# Minibinder variants against a phage tail assembly protein

The target is a phage tail assembly protein, possibly a single domain of it.

Target sequence: MNAVIDPKEFDAAQAAAAKAAAAADPYTYTHKLQKPLDYEGKHYESLTFNWGKLTGNDSIAIEAELTALNQPVIIPSMSAGYLIRMACRACTEPIGVDVIGAMSIRDYNTIRTKARNFLLRSDL

Starting binder sequence: NSALYNQALSDLREANILIEEARRQIRNTKEKIARRKQEQAEDGDESIAEEIEELENKLAELQDMLKQLKDERSQVESFLEYYESQ

Predicted starting complex, target first:
């Protein structure tokens, strides 16, 4: 064990480790609700979205759902309907668009934005 | 069909909003970087250098997002121009 550690080197190493841990899981987002939600007998305080489990089949299914609703998708990243369905399919809990729609508007918009940002990252 | 046209108008509106938000965040991030670099020149604290690196990474992400948003807006604009020319 090294007996003398520069406090600044220790703080820098801790910051680097935290940054590396965040980068090691770029496809998962856990959202803590600003306003916890009680919906149809279930209580929600946080939701976890695994964007990485989504495939092209999910996109095809989402577009088919929206076409059936006469809400066709032109640009997925600009479509609220696409983004919230994308979030539902990525969620580790089996939620529908009704759960996302019941959230506070701040929580709704944050989740929608996180989904959009995942789509717009071209270097992934 | 009018549903597609209305969706394209909505997409254009959304793209313009997002582009202006990205531009604002880019300006703010550039200002933070400039201020922190000035502080770094006066004080060589390693935590300042790491914060600058994080801000520069954020700036690069914002610039890439802005480019993608502009590309998507251009696609919507082309669709609208074609539709309106019919």
């Amino acid at each position: 064990m090294n007996a003398v550690i520069d406090p600044k080197e220790f703080d820098a190493a801790q910051a680097a480790a935290a940054k590396a841990a965040a980068a090691a899981d770029p496809y998962t987002y856990t959202h803590k609700l600003q306003k916890p939600l009680d919906y149809e007998g279930k209580h929600y305080e946080s939701l976890t979205f695994n964007w990485g489990k989504l495939t092209g089949n999910d996109s095809i299914a989402i577009e088919a759902e929206l076409t059936a609703l006469n809400q066709p998708v032109i640009i997925p990243s600009m479509s609220a309907g696409y983004l919230i369905r994308m979030a539902c399919r990525a969620c580790t809990e089996p939620i529908g668009v009704d759960v996302i729609g019941a959230m506070s508007i701040r929580d709704y918009n944050t989740i929608r934005t996180k989904a959009r940002n995942f789509l717009l990252r071209s270097d992934l | 069909n009018s549903a597609l046209y209305n969706q394209a108008l909505s997409d254009l509106r959304e793209a313009n909003i997002l582009i202006e938000e990205a531009r604002r965040q880019i300006r703010n991030t550039k200002e933070k970087i400039a201020r922190r670099k000035q502080e770094q020149a006066e004080d060589g604290d390693e935590s300042i250098a790491e914060e600058i690196e994080e801000l520069e990474n954020k700036l690069a992400e914002l610039q890439d997002m802005l480019k993608q948003l502009k590309d998507e807006r251009s696609q919507v604009e082309s669709f609208l121009e074609y539709y309106e020319s019919q």

All structures and binding effects described here are computed, and none has been measured.

## Lysine in place of Gln68

Binder Gln68, in helix 2, lies against target Leu120 and hydrogen-bonds to its backbone and to Ser122. Predicted affinity rises with the mutation. Lysine retains these interactions and also packs against Ser122, so its longer chain may cover this loop more fully. The variant becomes the parent sequence, the basis for further mutations.

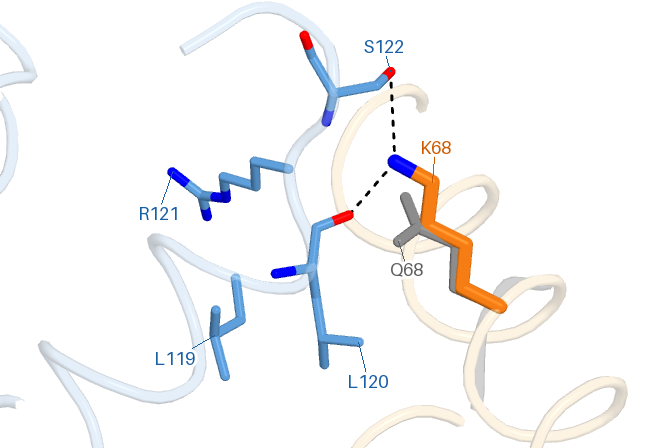
Lysine in place of Gln68 beside target Leu120 and Ser122, with the old side chain gray, the new one orange and target residues blue. Dashes in these pictures mark polar contacts in a single prediction; only those that persist from model to model count as bonds in the text.

## Methionine in place of Gln75

Binder Gln75, in helix 2, rests on target Ile75. Predicted affinity is essentially unchanged, and the parent sequence stays. Methionine makes the same contact, suggesting that either flexible side chain can cover the isoleucine.

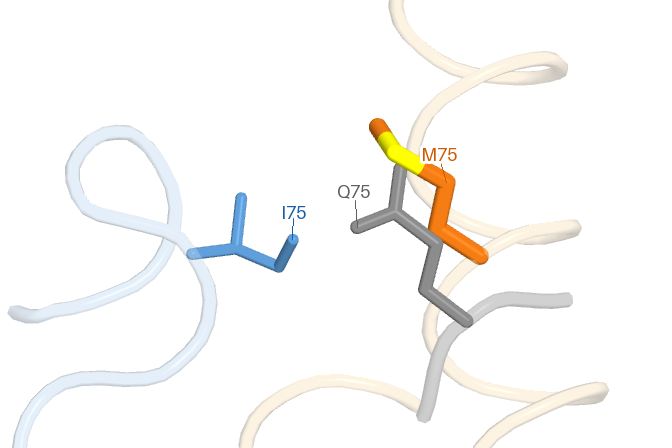
Methionine in place of Gln75 beside target Ile75.

## Glycine in place of Ala3, valine in place of Leu18, alanine in place of Leu69

In binder helix 1, Ala3 touches target Pro72, and Leu18 meets target Met78 and Arg116. In helix 2, Leu69 grazes target Met78 and Leu120. The variant is a poorer predicted binder and is dropped. Gly3 has no stable contact, Val18 reaches only Arg116, and binder Lys68 loses its backbone hydrogen bond. Shortening three side chains probably costs more than is gained from new contacts at binder Gln7 and Met65.

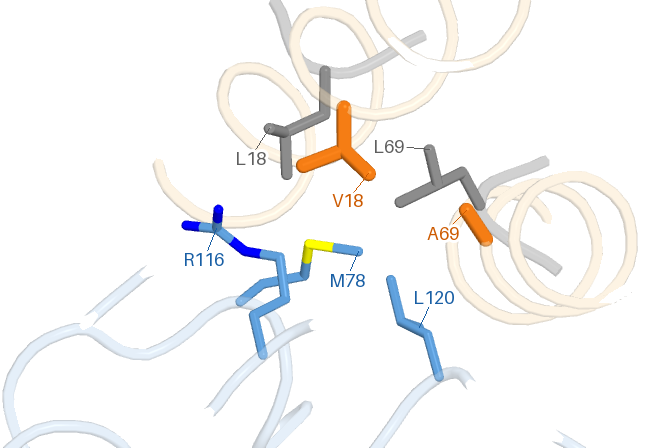
Valine in place of Leu18 and alanine in place of Leu69, with target Met78, Arg116 and Leu120.

## Alanine in place of Asp11, methionine in place of Leu18, arginine in place of Phe79

Binder Asp11 hydrogen-bonds to the backbone of target Ile75 and, like Leu18, contacts target Met78. Binder Phe79 covers target Ile74. Predicted affinity falls, so the parent sequence stands. Ala11 cannot form the hydrogen bond, Met18 touches only Arg116, and Arg79 just brushes Ile74. Losing a polar anchor and exchanging hydrophobic cover for charge could both contribute.

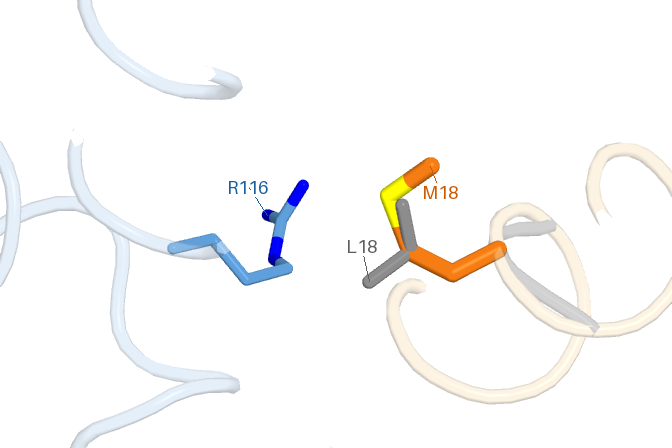
Methionine in place of Leu18 near target Arg116, with the old binder superposed on the new pose.

## Glycine in place of Ala3, glutamine in place of Glu61, leucine in place of Lys68

Binder Ala3 contacts target Pro72, Glu61 forms a salt bridge with target Arg121, and Lys68 hydrogen-bonds to target Leu120 and Ser122. This combination is a poorer predicted binder and is set aside. Its placement on the target is uncertain, so new contacts cannot be assigned. Removing a charge pair and a hydrogen-bond donor together is a possible cause.

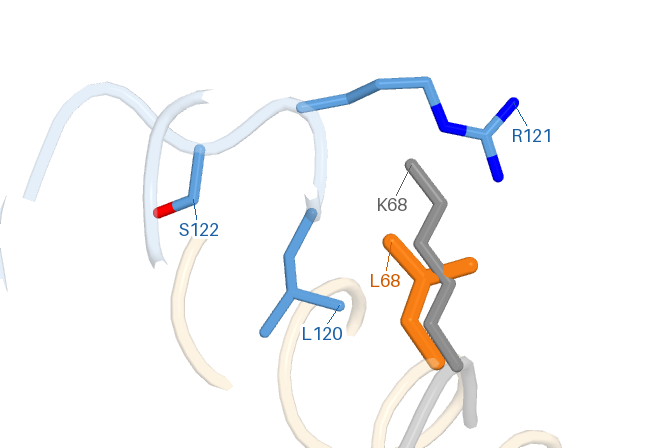
Leucine in place of Lys68 near target Leu120, Arg121 and Ser122.

## Arginine in place of Asn6, serine in place of Lys32

Neither of these helix 1 residues touches the target consistently. The pair yields a better predicted binder, which becomes the parent sequence. Arg6 only grazes target Asn70, whereas Ser32 hydrogen-bonds to target Asp11 and Gln14. Binder Arg35 now reaches target Pro7, and binder Leu55 meets target Gln14 and Ala15. The small serine may let the target's N-terminal helix approach, although its effect is not isolated.

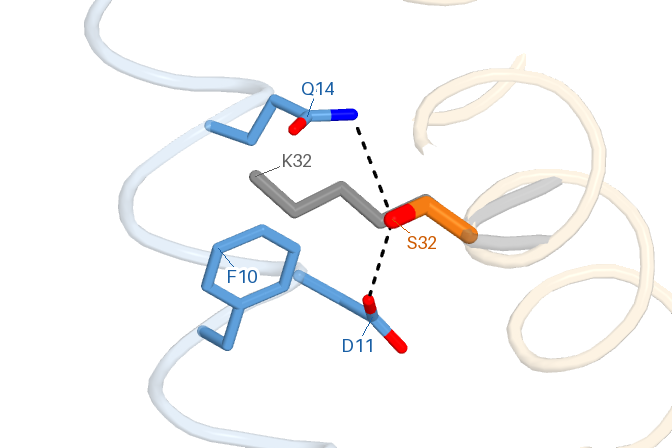
Serine in place of Lys32 near target Asp11 and Gln14, with the old binder superposed on the new pose.

## Serine in place of Thr29, leucine in place of Met65, threonine in place of Lys68

Binder Thr29 lightly touches target Gln14, and Met65 skims target Asn117 and Leu120, while Lys68 grips target Leu120 and Ser122. Predicted affinity falls, and the mutations are discarded. Leu65 packs against Leu120 and Ser122, but the hydrogen bonds from binder positions 64 and 68 disappear. Threonine is probably too short to replace lysine here.

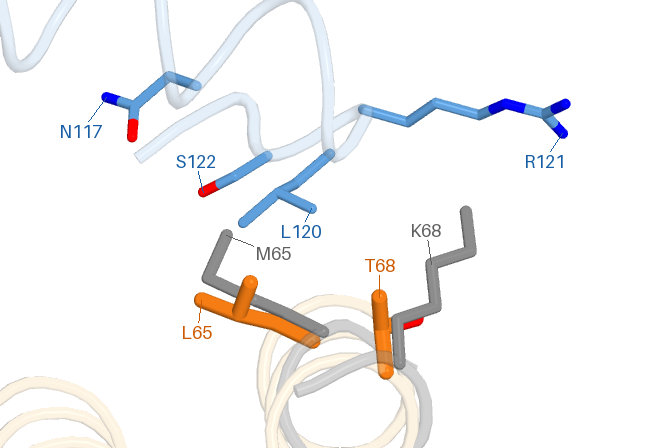
Threonine in place of Lys68 and leucine in place of Met65, with target Asn117, Leu120 and Ser122.

## Proline in place of Asp11, tyrosine in place of Ser32, histidine in place of Glu50

Binder Asp11 hydrogen-bonds to the backbone of target Ile75, Ser32 to target Asp11 and Gln14, and Glu50 pairs with target Lys19. The result is a much poorer predicted binder with no reliable docked position, and it is rejected. Proline may disrupt helix 1, tyrosine may crowd the target helix, and histidine removes the acid facing Lys19.

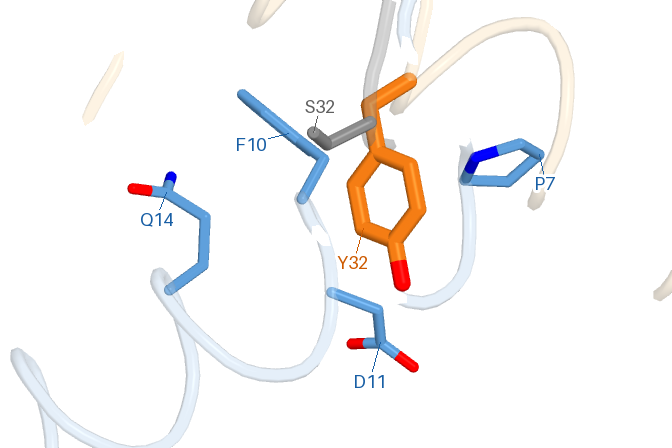
Tyrosine in place of Ser32 near target Asp11 and Gln14.

## Leucine in place of Arg36, alanine in place of Glu54, valine in place of Phe79

These binder residues rest on target Asp11, Lys19 and Ile74, respectively. Predicted affinity rises, and all three mutations enter the parent sequence. Each new side chain keeps the same partner, so the contacts do not explain the gain. They do suggest that smaller nonpolar residues suffice at these sites.

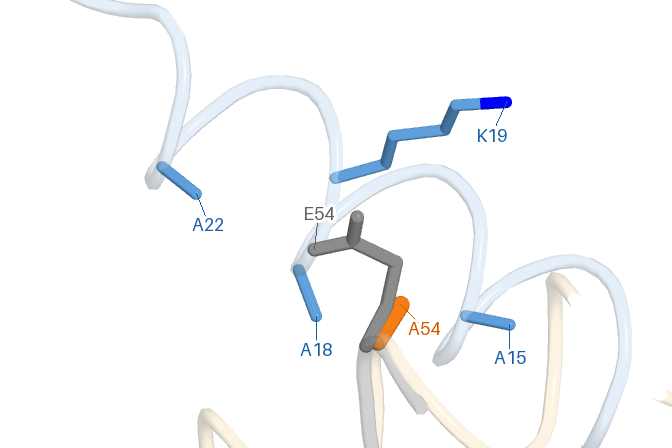
Alanine in place of Glu54 near target Ala18 and Lys19.

## Lysine in place of Arg35, arginine in place of Leu69, tyrosine in place of Glu72

Binder Arg35 touches target Pro7 and forms a salt bridge with target Asp11. Binder Leu69 contacts target Leu120, while Glu72 lies on target Ile75 and Met78 and hydrogen-bonds to Ser77. Predicted affinity falls sharply, leaving the parent sequence in place. The pose is unresolved, but a charge against Leu120 and a bulky ring near Ser77 are plausible liabilities.

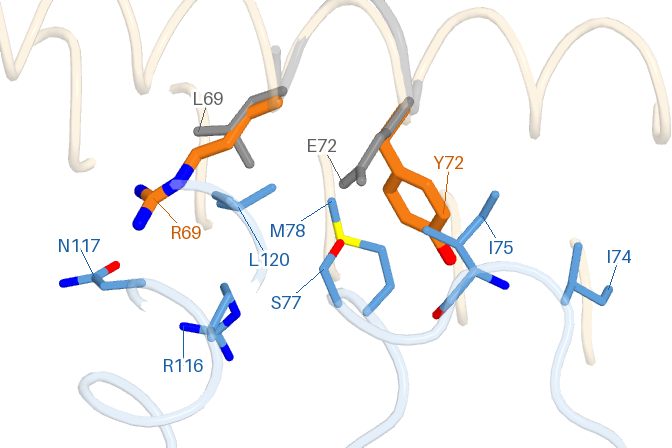
Tyrosine in place of Glu72 and arginine in place of Leu69 near target Ser77, Met78 and Leu120, with the variant superposed on the earlier pose.

## Proline in place of Ala3, valine in place of Leu4, glycine in place of Ala15

Binder Ala3 contacts target Pro72, Leu4 spans target Pro72 and Ile74, and binder Ala15 meets target Met78. This variant is a better predicted binder and is adopted as the parent sequence. Pro3 touches both Asn70 and Pro72, Val4 keeps Ile74, and binder Met65 settles on target Leu120, although packing around Met78 diminishes. Proline is well tolerated in a helix's first turn, and its wider contact may help.

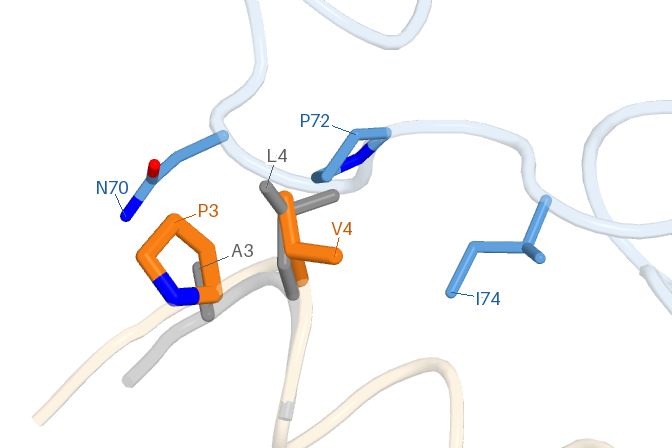
Valine in place of Leu4 and proline in place of Ala3, with target Asn70, Pro72 and Ile74.

## Leucine in place of Arg6, leucine in place of Lys68, asparagine in place of Val76

Binder Arg6 skims target Asn70, Lys68 packs against target Leu120 and hydrogen-bonds to Ser122, and Val76 contacts target Ile75. Predicted affinity falls steeply, and the variant is not kept. No dependable pose emerges. Leucine again removes the donor at position 68, and asparagine probably suits Ile75 less well than valine does.

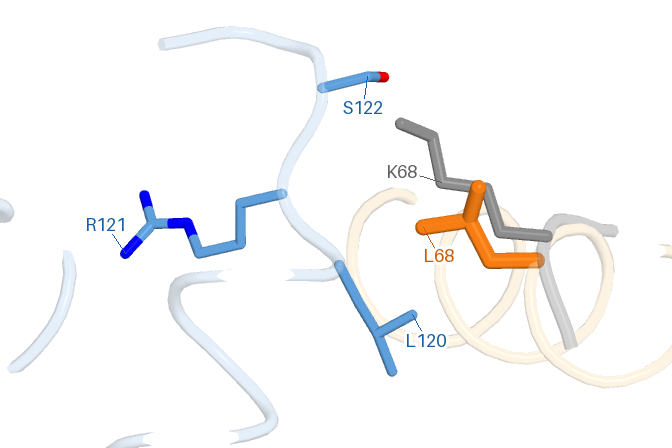
Leucine in place of Lys68 near target Leu120 and Ser122, with the variant superposed on the earlier pose.

## Arginine in place of Glu50, leucine in place of Met65, tryptophan in place of Glu72

Binder Glu50 pairs with target Lys19, Met65 covers target Leu120, and Glu72 touches target Ile75 and hydrogen-bonds to Ser77. A far poorer predicted binder results, and the parent sequence is retained. Arg50 brings a positive charge close to Lys19. Trp72 reaches Leu120 but loses the Ser77 bond, and binder Val4, Asp64 and Lys68 each lose a contact. Repulsion and crowding likely outweigh the added packing, which includes Leu65 against target Leu124.

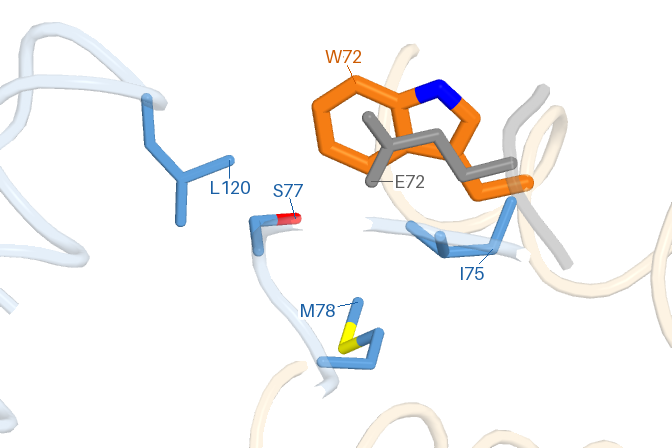
Tryptophan in place of Glu72 among target Ile75, Ser77 and Leu120.

## Alanine in place of Glu39, aspartate in place of Glu51, glutamate in place of Met65

Binder Glu39 brushes target Lys8, Glu51 rests on target Ala15, and Met65 on target Leu120. Predicted affinity holds about level, so the parent sequence does not change. Asp51 adds a salt bridge to target Lys19 and Glu65 still contacts Leu120, but Ala39 has no lasting contact and binder Asp64 loses its bond to target Ser122. These effects may cancel.

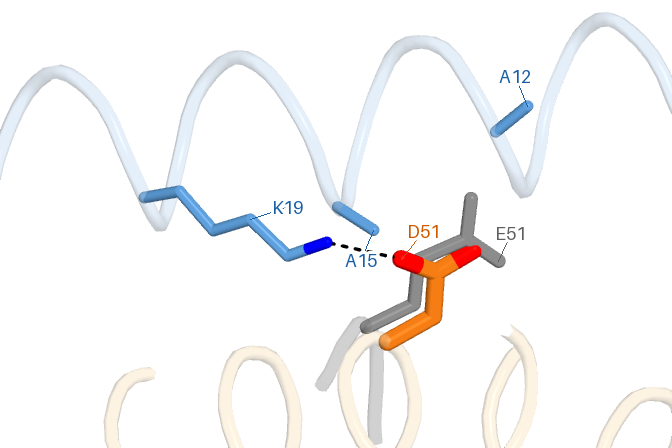
Aspartate in place of Glu51 near target Ala15 and Lys19.

## Phenylalanine in place of Leu18, isoleucine in place of Leu69, tryptophan in place of Gln75

These binder residues contact target Arg116, Leu120 and Ile75, respectively. The variant is a much poorer predicted binder and is abandoned. All three contacts persist, but the salt bridge between binder Glu14 and Arg116 is lost. The nearby phenylalanine ring may disturb that pair, though the other mutations could share responsibility.

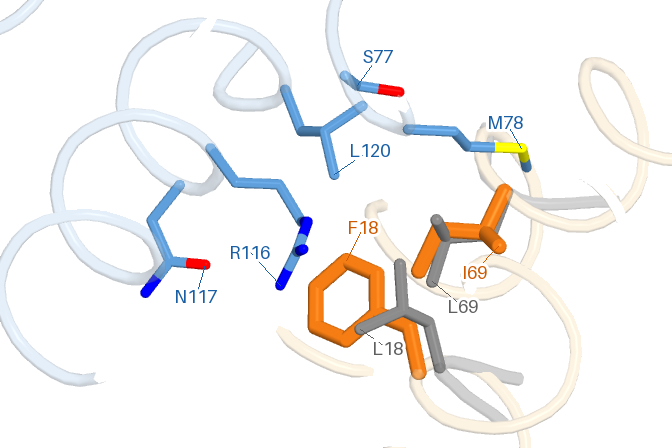
Phenylalanine in place of Leu18 and isoleucine in place of Leu69, with target Met78, Arg116 and Leu120.

## Phenylalanine in place of Asp11, glycine in place of Ala54, leucine in place of Val76

Binder Asp11 contacts target Met78 and the backbone of Ile75, Ala54 touches target Lys19, and Val76 lies on target Ile75. Predicted affinity falls markedly, and none of the mutations is kept. The binder cannot be placed with confidence. Like alanine and proline, phenylalanine cannot supply aspartate's side-chain hydrogen bond, and glycine may destabilize helix 2.

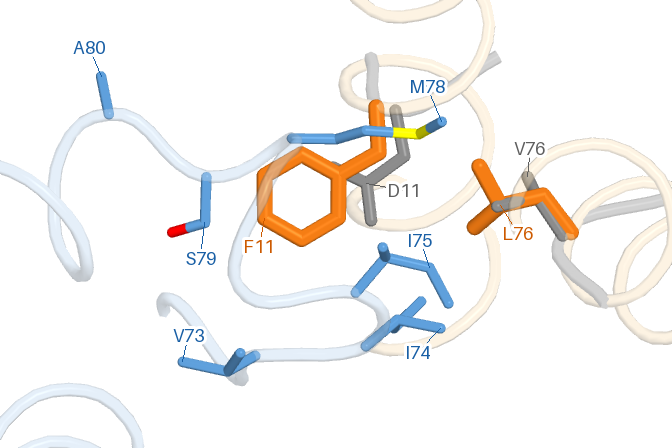
Phenylalanine in place of Asp11 and leucine in place of Val76 near target Ile75 and Met78, with the variant superposed on the earlier pose.

## Tryptophan in place of Ser32, histidine in place of Arg35, glutamate in place of Asp64

Binder Ser32 hydrogen-bonds to target Asp11 and Gln14, Arg35 pairs with that same aspartate, and Asp64 bonds to target Ser122. With these mutations predicted affinity falls, and the parent sequence remains. Trp32 lies against target Pro7 and Phe10, while His35 makes no sustained contact. Glu64 keeps the Ser122 bond, but binder Lys68 loses its own. The aromatic packing apparently does not repay the lost polar interactions.

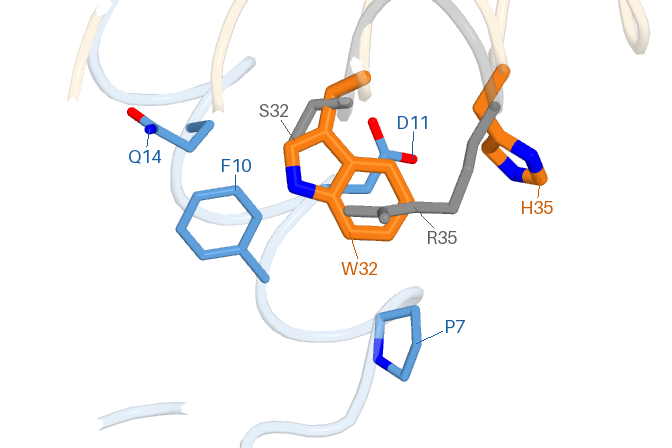
Tryptophan in place of Ser32 and histidine in place of Arg35, with target Pro7, Phe10, Asp11 and Gln14.

## The final design and what the predictions favor

The best design carries Pro3, Val4, Arg6, Gly15, Ser32, Leu36, Ala54, Lys68 and Val79. It is a far better predicted binder than the starting sequence, and its interface is modelled with confidence.

Final binder sequence: NSPVYRQALSDLREGNILIEEARRQIRNTKESIARLKQEQAEDGDESIAEEIEALENKLAELQDMLKKLKDERSQVESVLEYYESQ

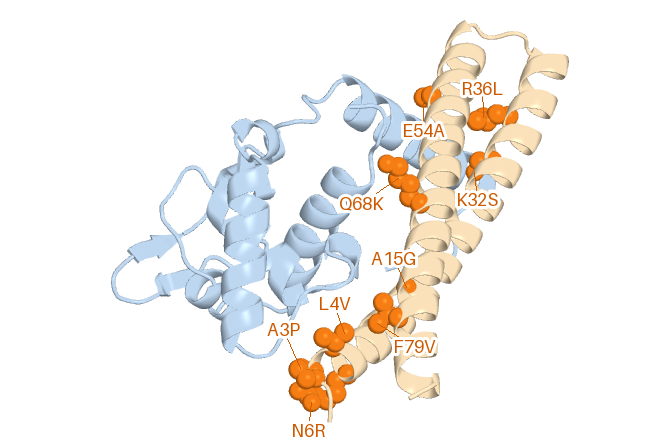
The final complex, with the target pale blue, the binder pale orange and side chains that differ from the start as orange spheres.

Along the target's Pro72–Met78 stretch, the predictions favor compact nonpolar binder residues at positions 3, 4, 76 and 79, with Asp11 and Glu72 hydrogen-bonding to the Ile75 backbone and Ser77. Against target Arg112 and Arg116 they favor binder Glu14, with Leu18 alongside. At target Leu120 and Ser122 they favor binder Leu69 for packing and Lys68 for its reach and hydrogen bonding, the only improvement traced to a single mutation.

On the target's N-terminal helix, the favored arrangement has binder Ser32 and Arg35 facing target Asp11, and binder Glu50 facing target Lys19. Binder positions 65 and 75 appear more tolerant, accepting glutamate and methionine, respectively.

The predictions disfavor replacing binder Asp11, shortening Lys68 or making it nonpolar, placing positive charge beside target Lys19, and adding aromatic bulk at binder positions 18, 32 or 72. These cautions are inferences, since each comes from variants with several mutations.